The starting design was an 80-residue minibinder, modelled with its fourth strand lying alongside a strand of its target, a bacterial DUF5615 domain-containing protein. All structures and binding changes described here were computed, not measured.

Target sequence: MKLLLDQGLPRSASTLLSAKGIDTIHVGEIGLSSAQDREILEKAGENGYVVVTLDADFHTLLAFTEAVYPSVIRIRIEGLRAEALTNLLVNTITECEQDLIEGSAVIIEPHRIRLRRLPLLNSI

Starting design: MELKFPENGEITAEEKEGNNTYKVRLISKDNKYKLILELKKGKYSSIILQGKEKKEVYKLLKKLSKKELKEFEKVLKKLQ

This is the structural model for those sequences.
Amino acid sequence: MKLLLDQGLPRSASTLLSAKGIDTIHVGEIGLSSAQDREILEKAGENGYVVVTLDADFHTLLAFTEAVYPSVIRIRIEGLRAEALTNLLVNTITECEQDLIEGSAVIIEPHRIRLRRLPLLNSI
Amino acid sequence: MELKFPENGEITAEEKEGNNTYKVRLISKDNKYKLILELKKGKYSSIILQGKEKKEVYKLLKKLSKKELKEFEKVLKKLQ
């Protein structure tokens, strides 16, 4: 499983996650620091990344396009530094690995993980 | 509300309604309590609630929407 960390996340977390055996890169490492969310999703789908982000726009785009890949993890916890982020993602992957491989949208909250298998339909 | 968390390990209950599956997993492991609500209604979805104490998990369960709680009501009753 491979992670692509979006711009709002600490770049040093890619090193920490990789040291824990989770192949991880940050958008800044591949020249996507200023890329639009649609471009990030396309790149992630082409390369088999799970996108990790702080914002809701990726989930909105997945729903609009009815995409089945890539999986996206949205973190709704403020103030995470690289080490705490790393531990959070290791735990989430332990809980949800197969679902992330099969294509899922995940939201992480302080004490709750919500997961929906892709595609995100316009089920309102 | 009180649910019958195992001393250690996992207890699961499920209810099927047509092609829909409603499943609740109660997990006690590593000094944590997890309550996982799983729904397969065409597509799979789940909610994972966790805490170091059962009362934290019950608080989180009570914060689910009225619709979500109604959907899992029969399964949750099996675990009380």

The backbones of binder Tyr44, Ser46, Ile48 and Gln50 formed hydrogen bonds with those of target Arg117, Leu115, Ile113 and His111, respectively. Side chains along a strand point alternately to opposite faces. On one face, binder Tyr44 and Ile48 rested against target Leu115, Arg117 and Ile113. On the other, binder Ser45, Ile47 and Leu49 met target Arg116, Arg114 and Arg112. Around this pairing, binder Lys34 in the third strand made a salt bridge with Glu95 on a target helix, loop residue Lys43 touched target Pro119, and Leu60 in the binder's first helix lay against target His111.

## Mutant 1: positions 44 and 46

Relative to the starting design, mutating tyrosine 44 to tryptophan and serine 46 to leucine greatly weakened the predicted association. Both original residues had paired with the target's backbone, and the mutant could not be placed reliably. Enlarging neighbours on the same face may have crowded the pairing, though their effects were not separated.

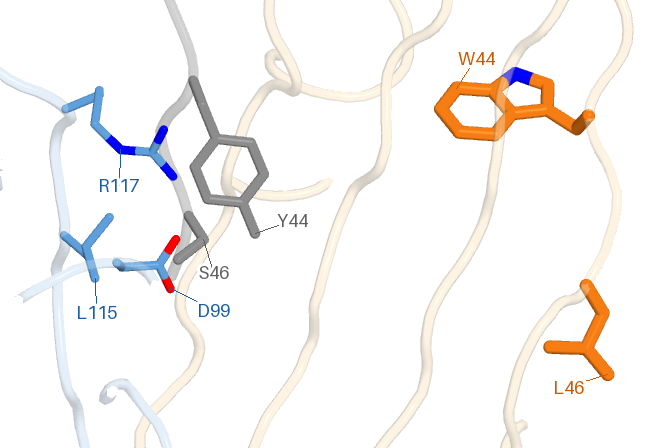
Tyrosine 44 to tryptophan and serine 46 to leucine, laid onto the earlier pose, with old side chains gray, new ones orange and target Asp99, Leu115 and Arg117 blue. Dashes in these pictures mark polar contacts in a single prediction; some don't hold up in repeat predictions, and the text doesn't count them.

## Mutant 2: positions 34 and 49

For the mutant carrying lysine 34 to arginine and leucine 49 to histidine, predicted affinity fell far below that of the start. Lys34 had paired with target Glu95 and Leu49 had touched target Arg112, but now no dependable binding arrangement emerged. Keeping the positive charge at position 34 was not enough in this combination.

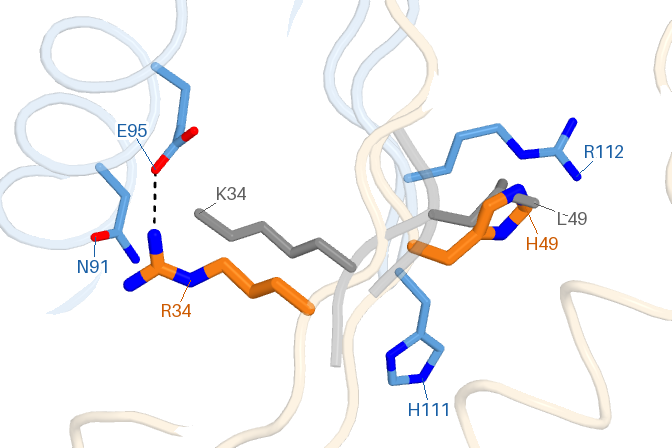
Lysine 34 to arginine and leucine 49 to histidine, with target Asn91, Glu95, His111 and Arg112.

## Mutant 3: position 50

Here glutamine 50 to isoleucine raised predicted binding. The backbone hydrogen bond to target His111 gave way to a glancing contact, so the contacts did not explain the gain. Isoleucine's preference for strands may have helped in this setting. This mutant became the working design, the best so far and the basis for further mutations.

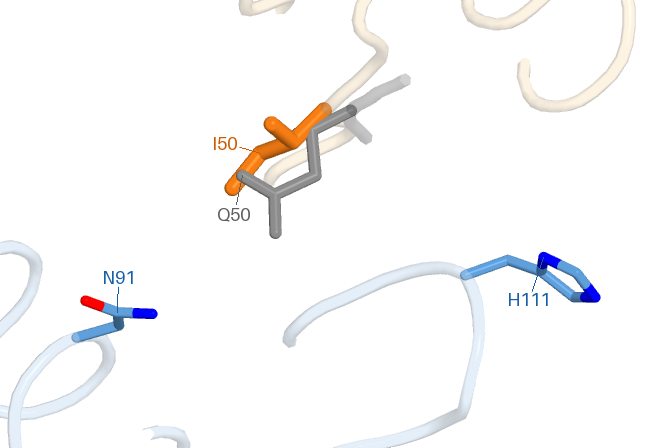
Glutamine 50 to isoleucine, with target Asn91 and His111.

## Mutant 4: positions 49, 50 and 60

Relative to the working design, leucine 49 to valine, isoleucine 50 to threonine and leucine 60 to phenylalanine weakened the modelled association. Val49 exchanged packing against target Arg112 for backbone hydrogen bonding to target His111, which Thr50 grazed and Phe60 still contacted. The binder shifted, and its Arg25 replaced Lys34 as the partner of target Glu95. The new bonds apparently did not repay what was lost.

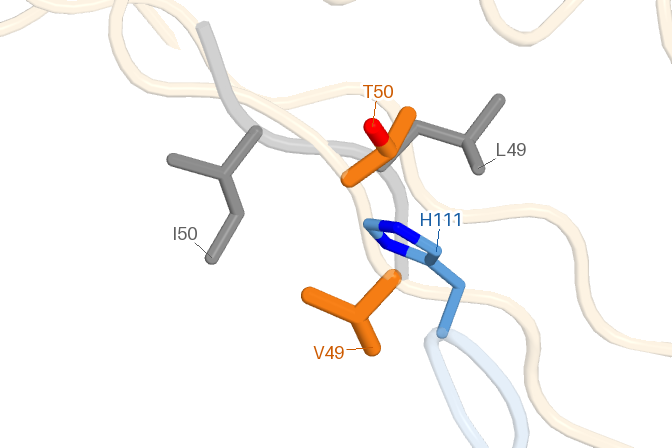
Leucine 49 to valine and isoleucine 50 to threonine near target His111, with the old binder laid onto the new pose.

## Mutant 5: position 46

For the serine 46 to lysine mutant, computed affinity fell sharply. Lysine touched target Leu115 and formed a salt bridge with target Asp99, but it also approached the like-charged Arg117. The backbone bond to Leu115 disappeared and the binder sat differently. Repulsion and disrupted strand pairing probably outweighed the new salt bridge.

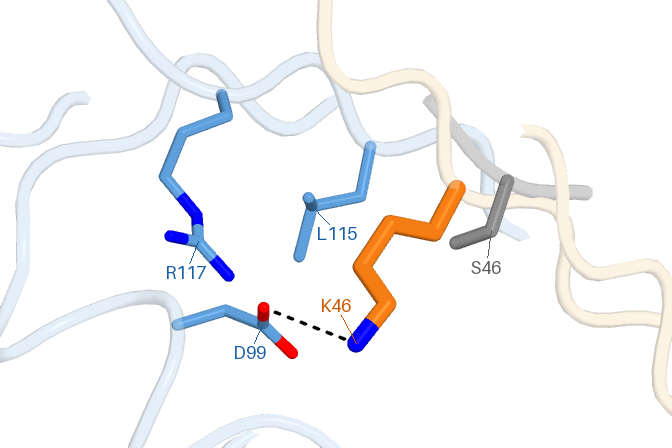
Serine 46 to lysine, with target Asp99, Leu115 and Arg117.

## Mutant 6: positions 44 and 49

Here tyrosine 44 to leucine with leucine 49 to valine lowered predicted binding severely. No convincing complex was obtained. The tyrosine ring had offered a broad surface to target Leu115 and Arg117, which leucine may have been unable to match, although the side chain facing target Arg112 was shortened at the same time.

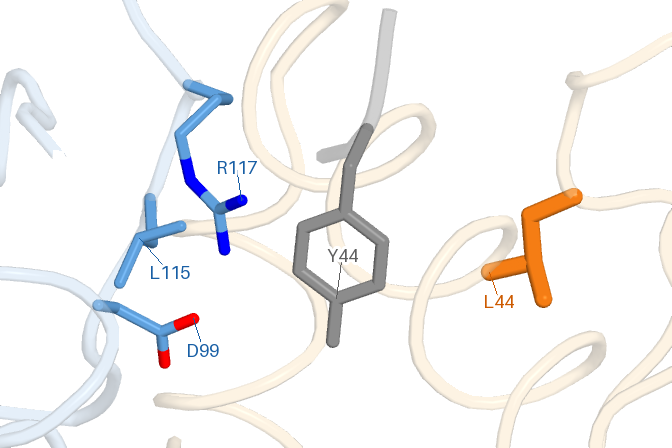
Tyrosine 44 to leucine, laid onto the earlier pose, with target Asp99, Leu115 and Arg117.

## Mutant 7: positions 46, 60 and 68

Compared with the working design, serine 46 to threonine, leucine 60 to serine and glutamate 68 to aspartate weakened the predicted association. Thr46 lost the backbone bond to target Leu115 and touched Arg112 instead, while Ser60 let go of target His111. In the binder's second helix, position 68 switched its salt bridge from target Arg114 to Arg112. The pose shifted, suggesting a less favorable alignment of the strands.

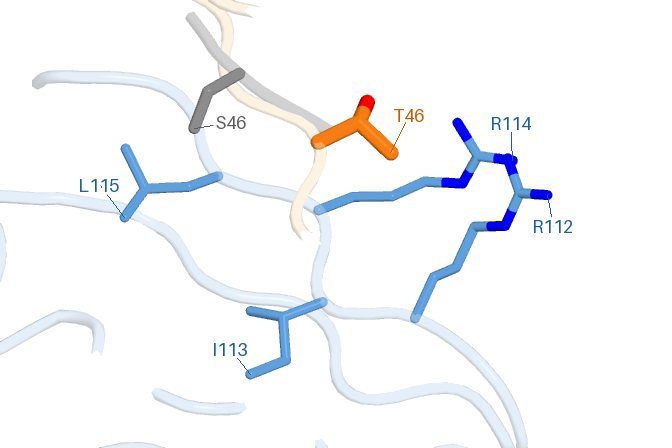
Serine 46 to threonine, with target Arg112, Ile113, Arg114 and Leu115.

## Mutant 8: positions 43 and 60

With lysine 43 to asparagine and leucine 60 to glutamate, expected affinity stayed about level. Asn43 left target Pro119 and Leu121 for a backbone bond with Arg117, and Glu60 made no lasting contact. As the binder shifted, its Arg25 again took over target Glu95 from Lys34. Gains and losses seemed to cancel, and mutant 3 remained the working design.

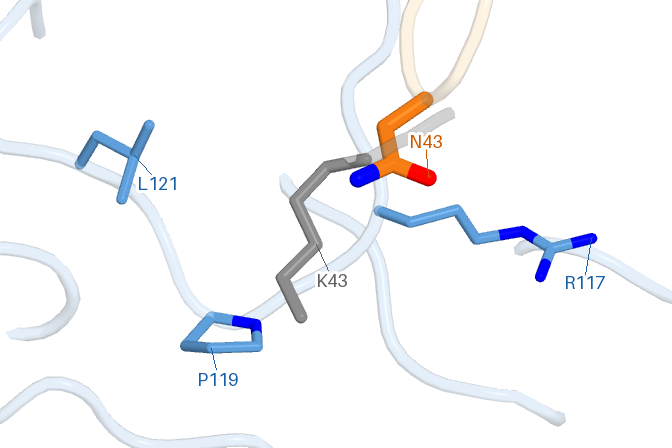
Lysine 43 to asparagine, with target Arg117, Pro119 and Leu121.

## Mutant 9: positions 19 and 60

Here asparagine 19 to lysine and leucine 60 to asparagine raised predicted binding greatly. Position 19, in a binder loop, had no stable target contact before or after. Asn60 stayed against target His111, which gained a hydrogen bond from binder Lys63, while binder Ile47 lost touch with target Arg114. More polar surroundings may have suited the histidine, but neither mutation was tested alone. Both entered the working design.

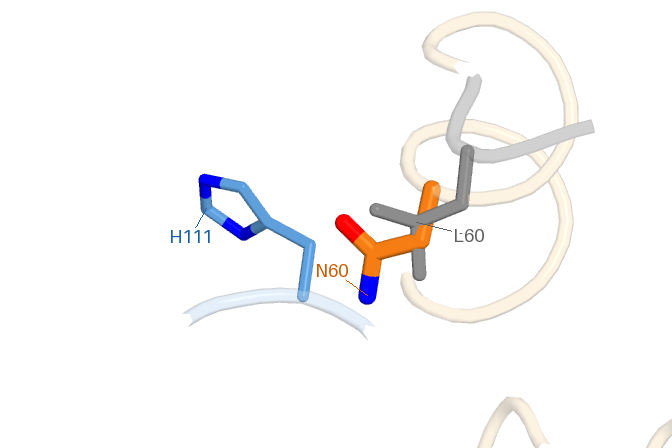
Leucine 60 to asparagine, with target His111.

## Mutant 10: positions 44, 46 and 60

Relative to the new working design, tyrosine 44 to tryptophan, serine 46 to methionine and asparagine 60 to valine greatly weakened the computed association. Val60 still touched target His111, but Trp44 and Met46 lost their backbone bonds and settled against target Arg116 and Arg114 in a shifted pose. Their bulk plausibly pushed the strands out of alignment.

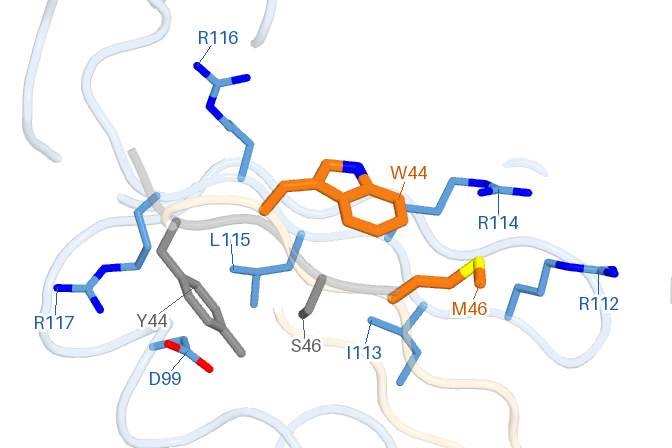
Tyrosine 44 to tryptophan and serine 46 to methionine, with target Asp99 and Arg112 through Arg117.

## Mutant 11: positions 45 and 46

For the mutant combining serine 45 to tryptophan and serine 46 to leucine, predicted affinity fell steeply. Trp45 remained against target Arg116, and Leu46 kept its backbone bond to target Leu115 while adding packing there. Elsewhere, binder Lys43 lost target Pro119, Ile50 lost a contact it had by then made with target Glu95, and Lys63 lost its hydrogen bond to target His111. Accommodating larger side chains seemed to cost contacts at both ends of the interface.

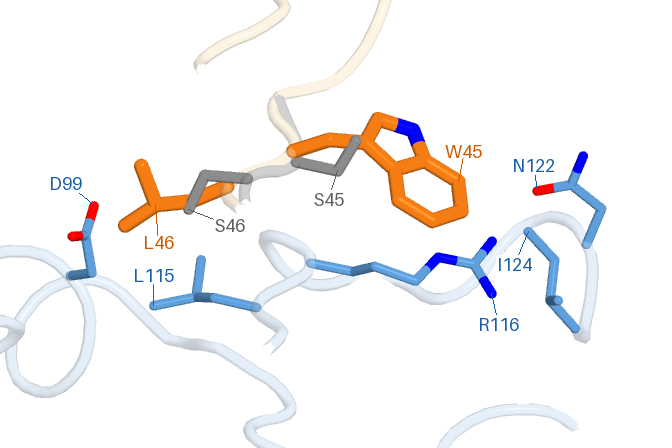
Serine 45 to tryptophan and serine 46 to leucine, with target Asp99, Leu115, Arg116, Asn122 and Ile124.

## Mutant 12: position 49

Here leucine 49 to valine kept modelled binding roughly steady. Where leucine had rested on target Arg112, valine only brushed it and His111, and binder Ile48 lost its packing against target Ile113. This tolerance suggested that the other mutations drove the losses in mutants 4 and 6, although the background differed. The working design kept leucine.

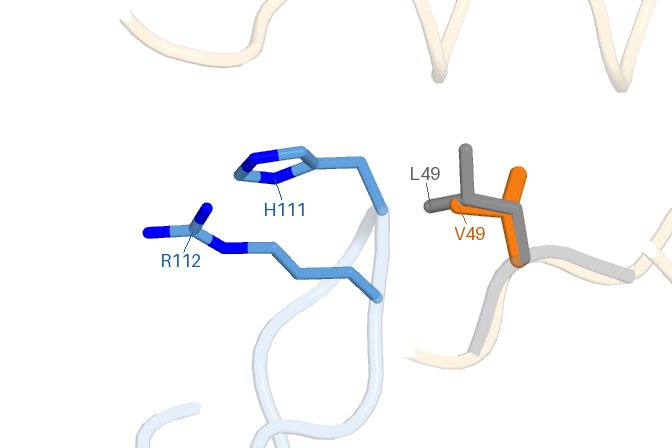
Leucine 49 to valine, with target His111 and Arg112.

## Mutant 13: positions 43 and 68

Against the working design, lysine 43 to phenylalanine with glutamate 68 to isoleucine severely weakened the predicted association. Lys43 had touched target Pro119 and Glu68 had formed a salt bridge with target Arg112, whereas the mutant's placement was uncertain. Removing an acid opposite an arginine-rich strand was one plausible cause.

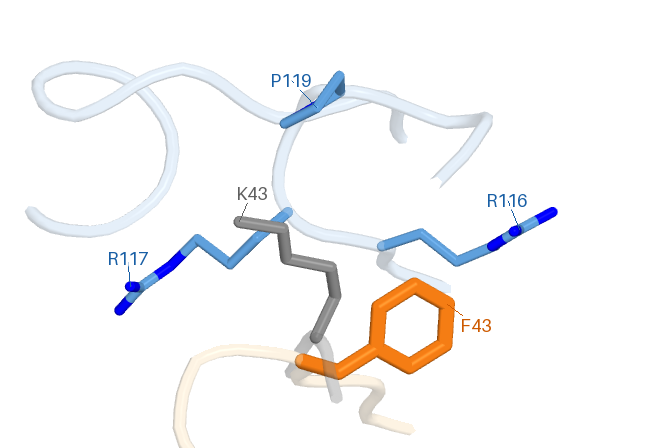
Lysine 43 to phenylalanine, with target Arg116, Arg117 and Pro119.

## Mutant 14: positions 43, 46 and 50

With lysine 43 to phenylalanine, serine 46 to alanine and isoleucine 50 to glutamine, predicted affinity rose. Phe43 moved from target Pro119 to Arg116, a reasonable partner because aromatic rings attract cations. Ala46 kept the backbone bond to target Leu115 and added nonpolar packing with little bulk. The restored Gln50 replaced packing against target Glu95 with hydrogen bonds to it and Asn91. Credit could not be divided, and all three entered the working design.

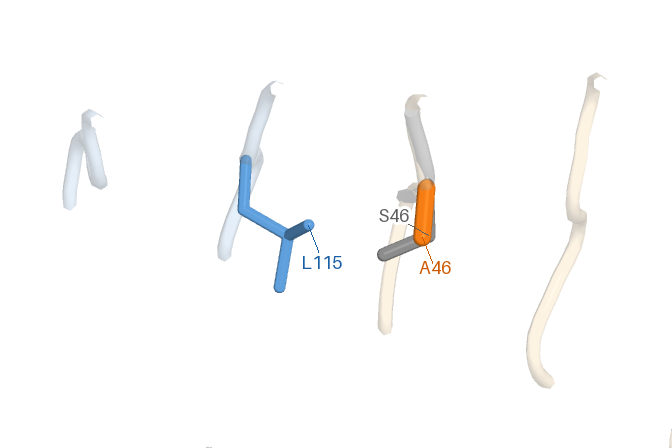
Serine 46 to alanine, with target Leu115.

## Mutant 15: positions 45 and 49

Here serine 45 to tyrosine and leucine 49 to isoleucine lowered computed binding sharply. Tyr45 stayed against target Arg116, but binder Phe43 lost that contact, perhaps because the rings competed for space. Ile49 only skimmed target His111 and Arg112, and binder Ala46 no longer packed against target Leu115. A new salt bridge from binder Glu68 to target Arg114 did not compensate.

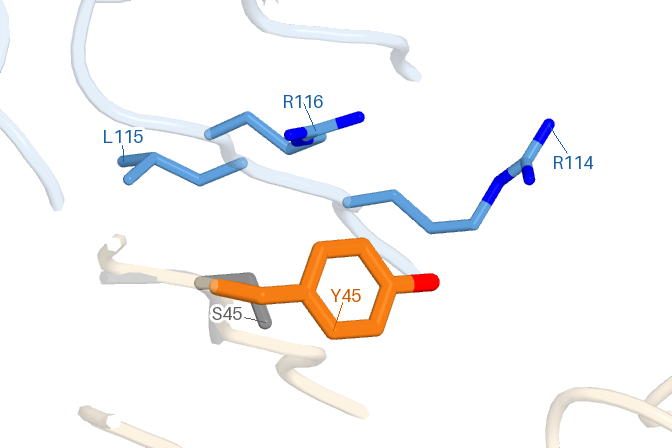
Serine 45 to tyrosine, with target Arg114, Leu115 and Arg116.

## Mutant 16: position 45

Relative to the working design, serine 45 to tyrosine alone greatly weakened the predicted association. Serine had fitted against target Arg116, whereas tyrosine left the binder without a credible placement. This mutation was therefore sufficient for a large loss, even with Leu49 intact.

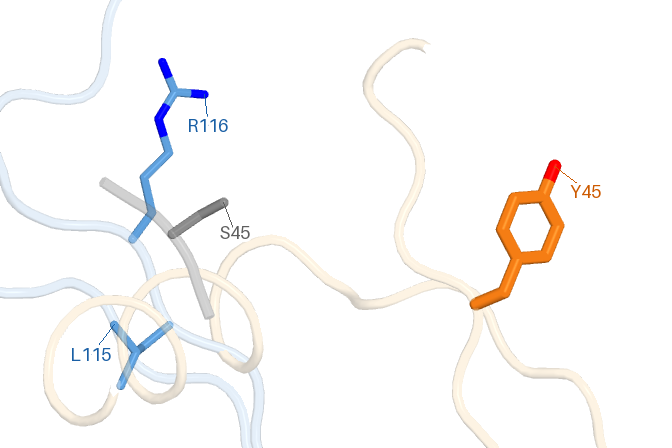
Serine 45 to tyrosine, laid onto the earlier pose, with target Leu115 and Arg116.

## Mutant 17: positions 34, 43 and 50

For the combination of lysine 34 to arginine, phenylalanine 43 to leucine and glutamine 50 to isoleucine, expected affinity fell steeply. The binder adopted another pose, in which these positions, formerly touching target Glu95, Arg116 and Asn91, held no persistent contact. Isoleucine 50 had been favorable in mutant 3, so its benefit either depended on context or was overwhelmed here.

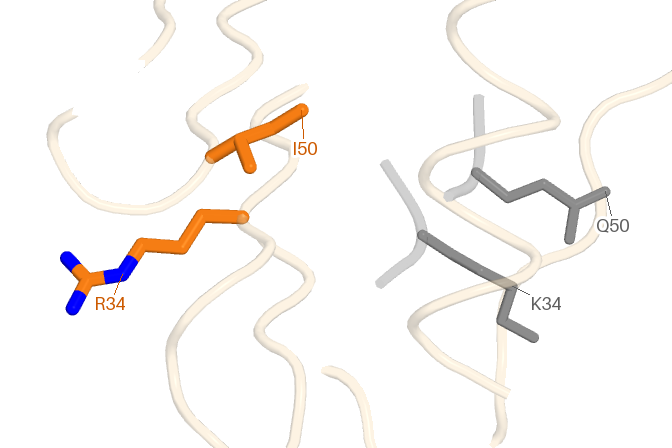
Lysine 34 to arginine and glutamine 50 to isoleucine, with the old binder laid onto the new pose and no target residue near enough to draw.

## Mutant 18: position 45

Here serine 45 to tryptophan lowered predicted binding. Trp45 retained the contact with target Arg116, but neighbouring Ala46 lost its packing against target Leu115, suggesting a disturbed fit. Tryptophan cost less than the smaller tyrosine, so size alone could not explain this position.

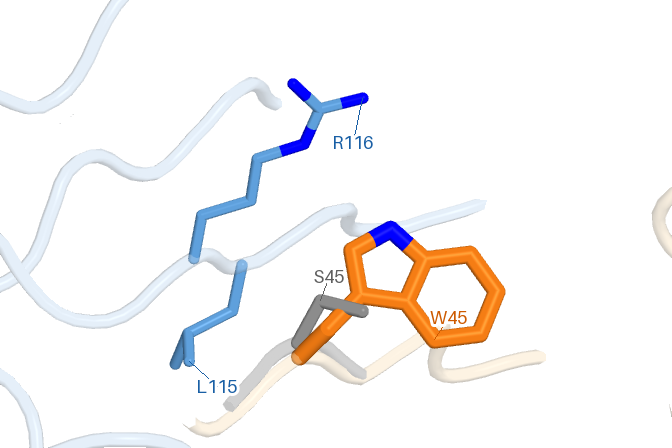
Serine 45 to tryptophan, with target Leu115 and Arg116.

## The final design and what the target favored

Mutant 14 was the best design overall, with a confidently modelled interface and far better predicted binding than the start. It carried asparagine 19 to lysine, lysine 43 to phenylalanine, serine 46 to alanine and leucine 60 to asparagine, with position 50 back at glutamine.

Final design: MELKFPENGEITAEEKEGKNTYKVRLISKDNKYKLILELKKGFYSAIILQGKEKKEVYKNLKKLSKKELKEFEKVLKKLQ

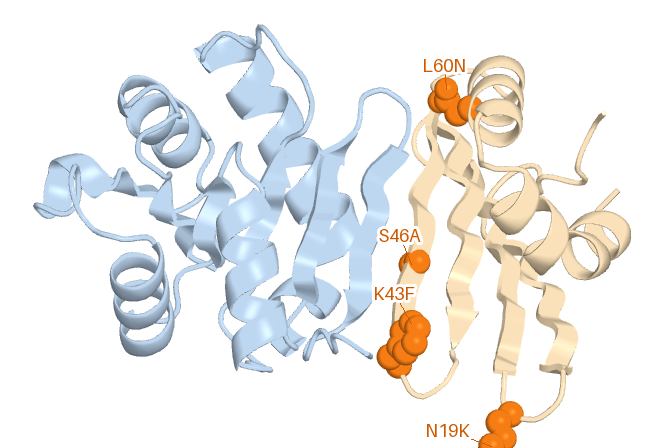
The whole final complex, with the target pale blue, the binder pale orange and side chains that differ from the start as orange spheres.

The predictions favored a binder strand whose positions 44, 46 and 48 paired with the backbone of target Arg117, Leu115 and Ile113. The preferred side chains were tyrosine at 44, serine at 45 and a small residue such as alanine at 46. Aliphatic residues at 47 to 49 covered target Arg112 and Ile113, with valine tolerated at 49, though 47 and 48 were never varied.

Around that strand, the favored design placed Phe43 against target Arg116, Lys34 and Gln50 at target Glu95, and polar Asn60 and Lys63 beside target His111. Binder Leu64 and acidic Glu68 met target Arg112. Support for these choices came mostly from combined mutations or contacts alone.

The predictions argued against aromatic residues at binder position 45 and lysine at 46. Combinations that enlarged residue 46 or replaced Tyr44, Lys34 or Glu68 also consistently fared worse. Above all, they favored preserving the strand alignment, since no mutant that moved the binder improved its predicted binding.